# Minibinder contacts with a Phenylobacterium DUF6968 protein

The site on the DUF6968 domain-containing protein from Phenylobacterium posed a problem of mixed chemistry. Nonpolar side chains and a proline-rich loop lay among charged residues and exposed backbone groups, so a binder had to cover greasy surface without leaving buried polar groups unpaired.

Target sequence: MIILERTFNSDGGDSILLEVSKPEPDEADFRCSFRLIRPDGVREGYAMGVDSLQALLLALQKAHINLLAYRRDSGRQVQWLEMQDLGLPLPPYVTASDFDALPD

Starting 68-residue minibinder: GEIVTVRAQVISLDGDSMIVEVEMPEKDFNDEDKLNEKAKERAEEIAKELGLKPKPWHLQEVLYYSKR

Predicted starting complex, target first:
């Protein structure tokens, strides 16, 4: 069921694993689920799409935002290949700089 | 003019997402800025009804639309 994976480096020698599952039919749409296996626990999520490809792309966007929110909120390092850019897509109205400050 | 119902997915900067439906003039459904504004307003309404803290929502993608 897992079709895609990526490992991200965190501080202290820790890592975060993203696992993305095969998009599956869900009524008239598709659902793509993912897991983020973090040092503090597992976070699960999903996205919907009109076909399997859209569901996958939107799940990757949501996983990306979850990683950036974790980095912002925990203060932990999250990098891919030692880069701050995690190599994942973002929605059209969201930028990486939107995560530079904690929400009040 | 005709009214279309647009079903879209929106997301917040803490990683929460939801699907919303908004009505808009058919001439406007391809205008991403107008759709983002309507979807954001609708998401804020739903979040308030659910007791969630106020937070900005952003359009991810249109899932589909239908004419009235």
């Amino acid at each position: 069921m897992i079709i895609l994976e990526r490992t991200f480096n965190s501080d202290g020698g820790d890592s975060i694993l993203l696992e993305v599952s095969k998009p599956e039919p869900d009524e008239a749409d598709f659902r793509c689920s993912f897991r983020l296996i973090r040092p503090d626990g597992v976070r699960e999520g999903y996205a919907m799409g009109v076909d399997s490809l859209q569901a996958l792309l939107l799940a990757l966007q949501k996983a990306h935002i979850n990683l950036l929110a974790y980095r912002r909120d925990s203060g932990r390092q999250v990098q891919w290949l030692e880069m701050q850019d995690l190599g994942l897509p973002l929605p059209p109205y969201v930028t990486a700089s939107d995560f530079d400050a904690l929400p009040d | 003019g005709e009214i279309v119902t647009v079903r879209a997915q929106v997301i917040s900067l803490d990683g929460d997402s939801m699907i919303v439906e908004v009505e808009m003039p058919e001439k406007d459904f391809n205008d991403e800025d107008k759709l983002n504004e309507k979807a954001k307003e609708r998401a804020e309404e739903i979040a308030k009804e659910l007791g969630l803290k106020p937070k900005p929502w952003h359009l991810q993608e249109v899932l589909y639309y239908s004419k009235r």

All structures and shifts in binding were computed, not measured. Each trial was made from, and compared with, the best design so far, called the baseline. Changes were carried forward only where stated.

## The binder's first loop and helix

In trial 1, the I11→F, L13→K and D14→Q variant was predicted to bind far less tightly than the baseline. Binder I11 had rested on target K62 and I65, and binder L13 on target V94, D98 and F99. The variant could not be placed reliably, though a charge or extra bulk may have suited these largely nonpolar contacts poorly.

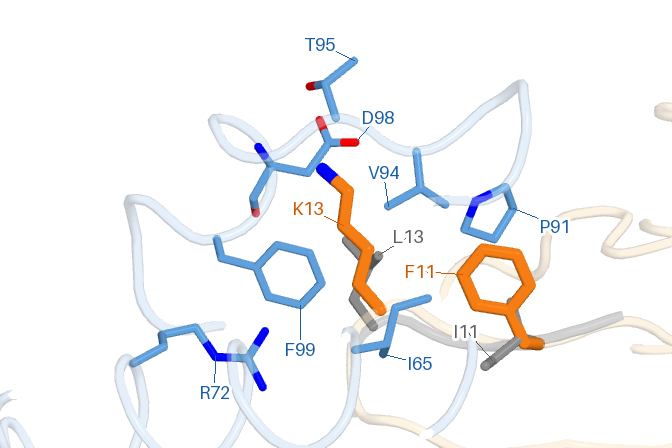
L13→K and I11→F overlaid on the earlier pose, with old side chains gray, new ones orange and target residues, including I65, V94 and F99, blue. Here and below, any dashes link polar atoms that lie close in one sampled model; the text follows the consensus of the predictions, so the two can differ.

With S12→D and E32→L in trial 2, modelled engagement of the target persisted about unchanged. The leucine kept a backbone hydrogen bond to target Y93 and added packing there. Binder D14 gained a salt bridge to target R72 but also approached target D73, whose like charge may have offset the attraction.

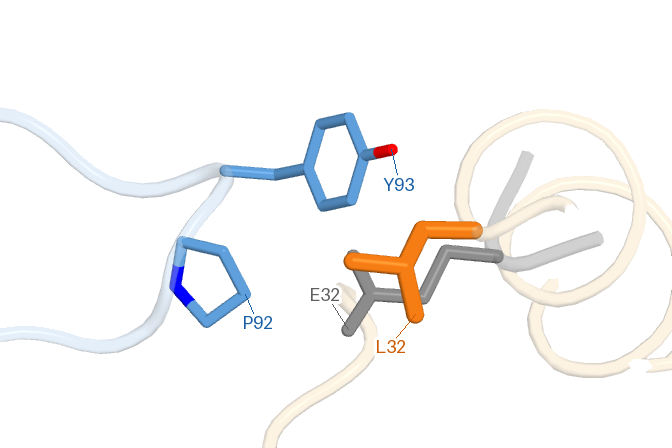
E32→L beside target P92 and Y93.

Predicted affinity following L13→M, I19→F and V62→S in trial 3 was roughly maintained. Methionine kept the leucine's contacts, and phenylalanine lay on target M48 as isoleucine had. Binder position 62 bonded to target Q54 through its backbone, which serine could do as well as valine.

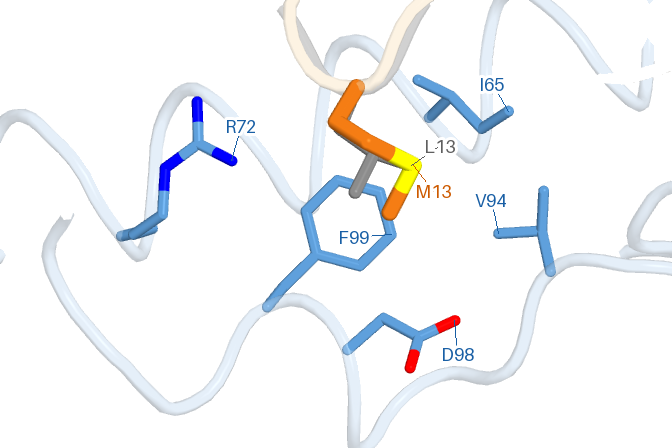
L13→M among target R72, V94, D98 and F99.

G15→W and N36→M, in trial 4, made for a looser binder in the prediction. Where glycine had only grazed target K62, I65 and N66, tryptophan packed against them and reached target F34 and R43 through G45. Binder M36 still touched target Y93, but binder D33 lost its hydrogen bonds to that tyrosine, perhaps outweighing the added surface.

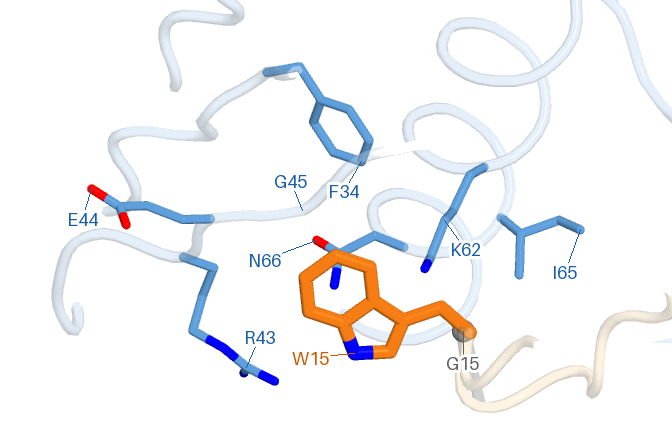
G15→W with target F34, R43, K62, I65 and N66.

## Around target L58 and the Y93 loop

Under R7→Y, Q60→Y and L63→V in trial 5, computed binding was worse. Binder R7 had formed a salt bridge with target D29, while binder Q60 had hydrogen-bonded to target Q61 and the backbone of target L58. Tyrosine could not supply arginine's charge, but without a dependable pose the cause remained open.

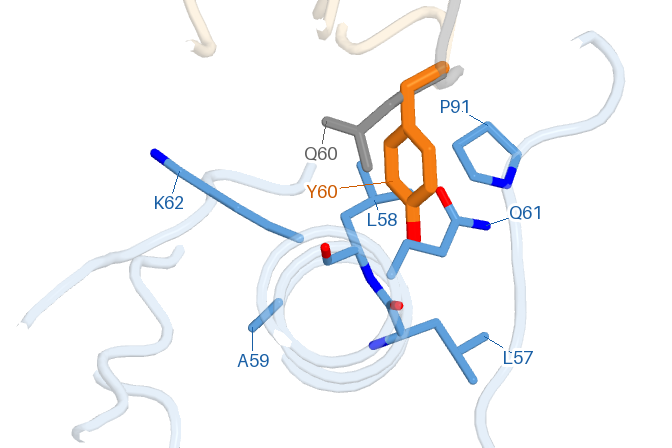
Q60→Y overlaid on the earlier pose near target L58, Q61 and P91.

Trial 6 introduced N36→E, H58→F and Q60→L, and the binder was expected to bind less readily. Binder N36 and H58 had leaned on target Y93 and V94, respectively. The new placement was again uncertain, although a leucine side chain could not have reproduced the glutamine's hydrogen bonds.

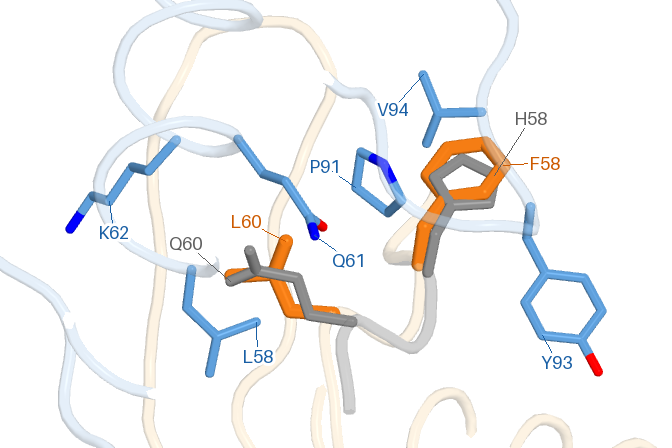
Q60→L and H58→F near target L58, Q61, Y93 and V94.

The D31→S, E32→L and N36→H variant of trial 7 was predicted to bind more tightly, and became the baseline. Binder L32 traded a backbone hydrogen bond for packing against target P92 and Y93, binder H36 lay on that same tyrosine, and position 31 still made no lasting contact. Leucine and histidine plausibly suited these rings, but E32→L had brought no gain in trial 2, so the credit belonged to the combination.

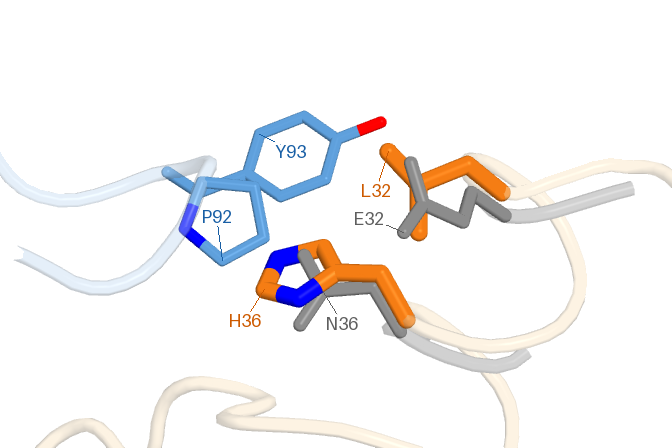
E32→L and N36→H beside target P92 and Y93.

## The binder's strands against target M48, L58 and K62

With Q9→E and L59→V in trial 8, modelled engagement waned sharply. Binder Q9 had packed against target A47, M48 and L58 and hydrogen-bonded to the M48 backbone. Glutamate, which lacks the amide's donor group, paired with target K62 instead, apparently a poor exchange. Binder position 59 remained at the fringe.

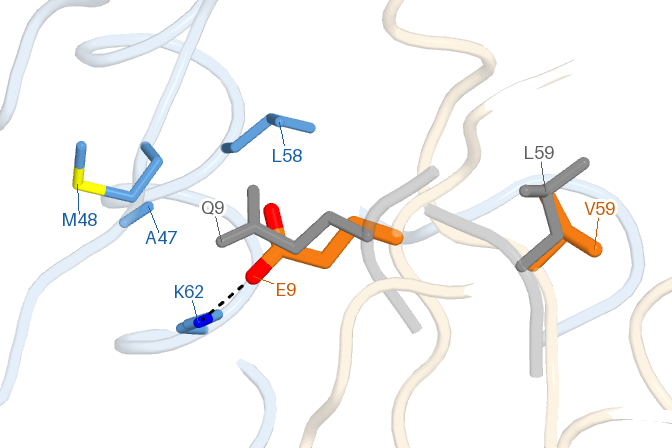
Q9→E and L59→V with target A47, M48, L58 and K62.

Following V22→F and E61→G in trial 9, predicted affinity increased, and both changes were carried forward. Binder position 22 had no stable target contact before or after, and glycine gave up most of the glutamate's packing on target Q54 and L58. Removing that side chain may have let the strand settle, since binder Q60 and L63 gained packing on target L58 and G49, respectively. Neither change was tested alone.

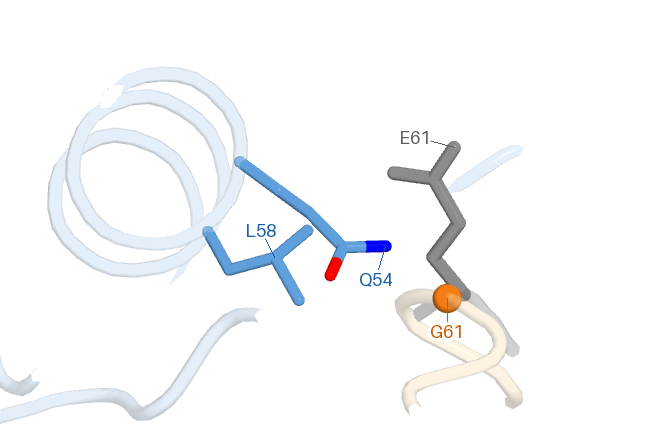
E61→G beside target Q54 and L58.

S17→V, L32→Q and Q60→D, in trial 10, were expected to make a far looser binder. Valine lost the serine's hydrogen bond to target K62, and glutamine no longer covered target P92. The shorter aspartate still bonded to target Q61 but lost both packing and bonding with target L58. Binder Q9 and I19 also let go of target M48, so the losses were widespread.

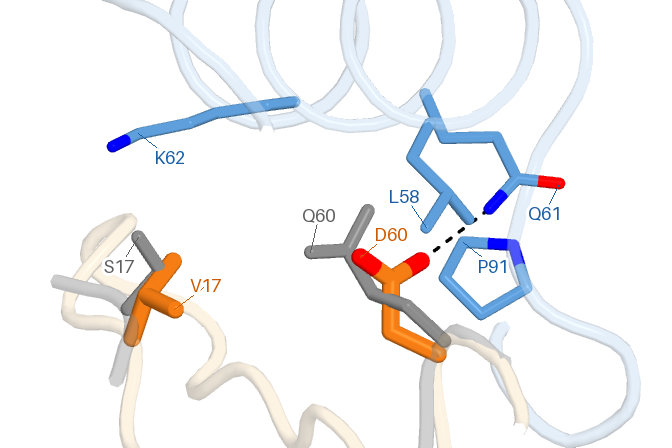
Q60→D and S17→V near target L58, Q61 and K62.

Under Q9→L, H36→E and L63→Q in trial 11, computed binding was worse. Binder L9 rested on target L58 and gave up the hydrogen bond to the target M48 backbone. Binder Q63 made its own bond to that backbone but lost the leucine's packing on target M48 and G49, while binder E36 stayed on target Y93. The polar and nonpolar roles at 9 and 63 did not appear interchangeable.

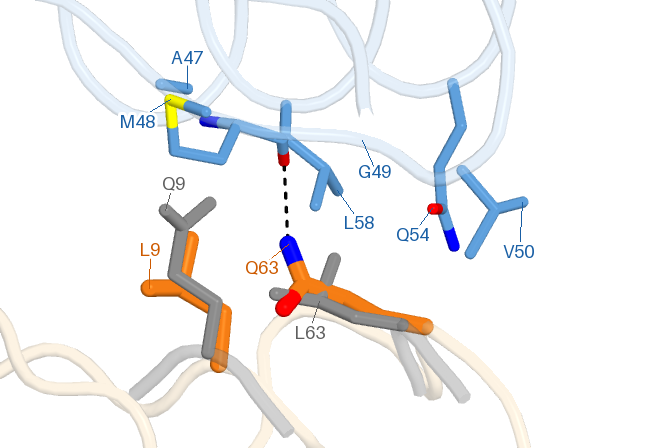
L63→Q and Q9→L around target A47, M48, G49 and L58.

Trial 12 brought I11→E and G15→A, and the binder was predicted to bind far less readily. No trustworthy pose emerged. Binder I11 had packed against target K62 and I65, where a carboxylate may have been costly to bury despite the nearby lysine. Alanine might also have disturbed a backbone shape that glycine allowed.

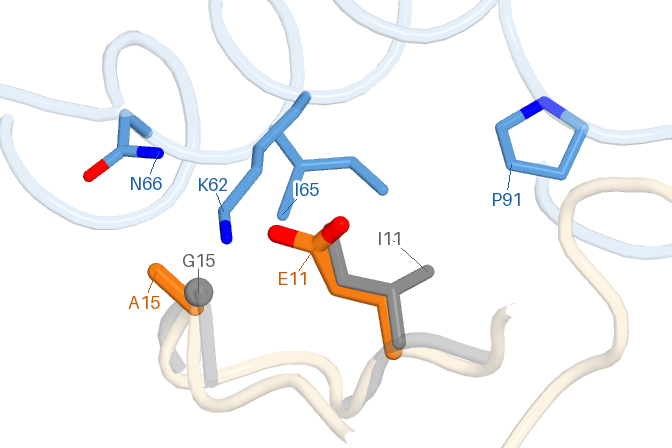
I11→E and G15→A near target K62, I65 and N66.

## The binder's third strand and its neighbours

The R7→K and Q60→L variant of trial 13 was predicted to bind less tightly. Lysine preserved the salt bridge with target D29. Leucine still touched target L58 but lost the glutamine's hydrogen bonds, which seemed the likelier cost. Binder I19 also slipped off target M48.

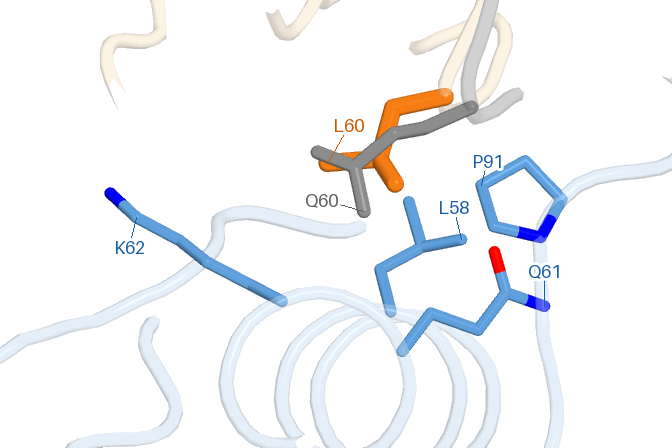
Q60→L among target L58, Q61, K62 and P91.

With L59→M and Q60→Y in trial 14, modelled engagement waned. Methionine stayed peripheral, while tyrosine lay against target L58 and P91 without the glutamine's hydrogen bonds. Its extra surface apparently did not repay that loss, or those of binder I19's packing on target M48 and binder D33's backbone bond to target Y93.

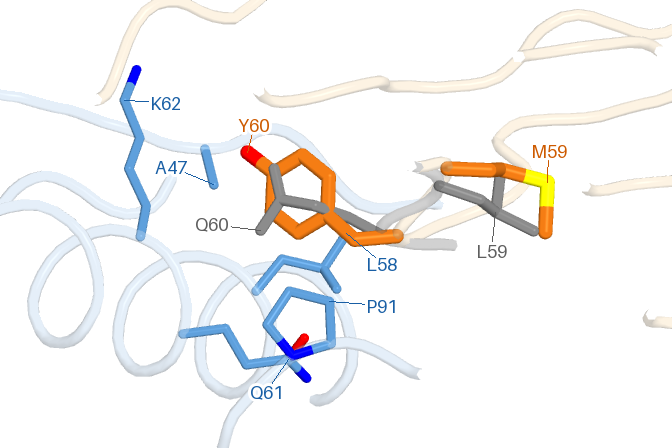
Q60→Y and L59→M near target L58, Q61 and P91.

Predicted affinity decreased following L59→E and L63→I in trial 15. Glutamate lost the leucine's faint contact with target P91 and P92. Binder position 63 left target M48 and G49 for target L58 and P91, and binder Q60 stopped packing on target L58. This suggested that the strand had shifted across the site.

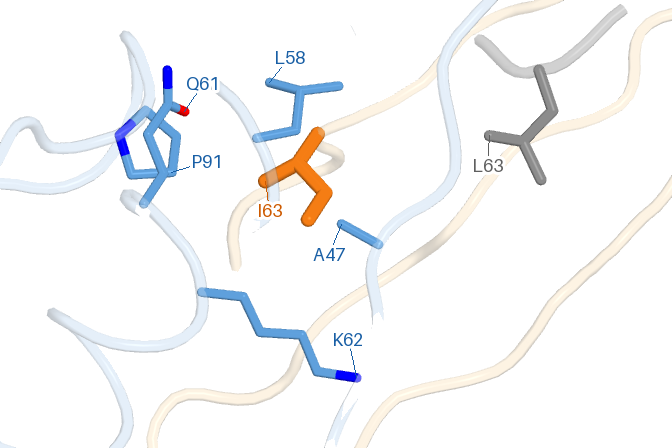
L63→I, with the old binder overlaid on the new pose, near target A47, L58 and P91.

S12→D and H58→Y, in trial 16, gave a tighter binder in the prediction, and both joined the baseline. Tyrosine spanned target Y93 and V94, where histidine had packed only on the valine. Binder D12 merely brushed target I65, but binder D14 paired with target R72, close to target D73, and the binder G15 backbone bonded to target N66. The same D14 contacts had accompanied S12→D without benefit in trial 2, hinting at a role for the tyrosine without isolating it.

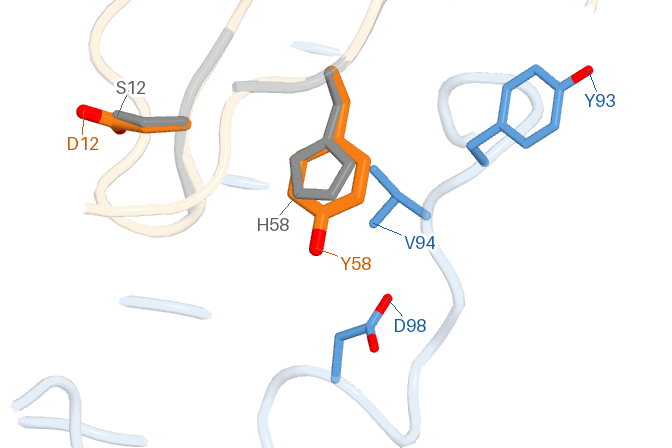
H58→Y and S12→D with target Y93, V94 and D98.

Under Q60→W and G61→S in trial 17, computed binding was essentially unaffected, and the baseline stood. Tryptophan lost the bond to the target L58 backbone but kept one to target Q61 and packed against target A47, L58, K62 and P91. Serine also touched target L58. These gains may have been cancelled by contacts lost at binder R7, L13 and G15.

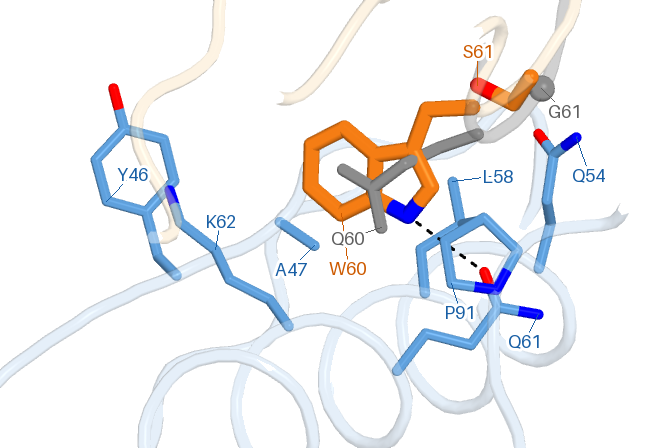
Q60→W and G61→S among target A47, L58, Q61, K62 and P91.

## The interface as a whole

The best design came from trial 16 and carried S12→D, V22→F, D31→S, E32→L, N36→H, H58→Y and E61→G. It was predicted to bind far better than the start, with a confidently modelled interface.

Final sequence: GEIVTVRAQVIDLDGDSMIVEFEMPEKDFNSLDKLHEKAKERAEEIAKELGLKPKPWYLQGVLYYSKR

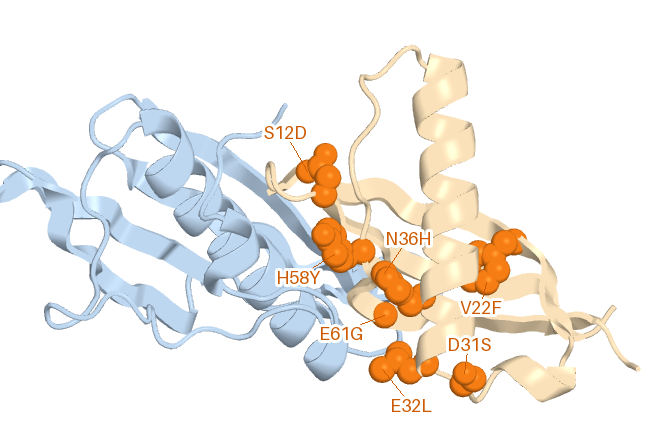
The final complex, with the target pale blue, the binder pale orange and side chains that differ from the start as orange spheres.

The predictions favored covering the target's P92–V94 loop with nonpolar or aromatic side chains, here binder L32, H36 and Y58, while binder D33 hydrogen-bonded to target Y93. They also favored nonpolar residues at binder 11 (isoleucine), 13 (leucine or methionine), 19 (isoleucine or phenylalanine) and 63 (leucine), and accommodated a small residue at 61.

Among polar contacts, the favored designs kept binder Q9 on the target M48 backbone, binder S17 on target K62 and binder R7 opposite target D29. Binder position 60 appeared to need both packing on target L58 and a hydrogen bond to target Q61, which glutamine and tryptophan each supplied.

The changes to avoid, as far as trials of combined changes could show, were charges at binder 9, 11 and 13, replacement of binder G15, and leucine, tyrosine or aspartate at binder 60. Added bulk did not improve predicted binding when it came at the expense of the hydrogen bonds made by binder D33 or Q60.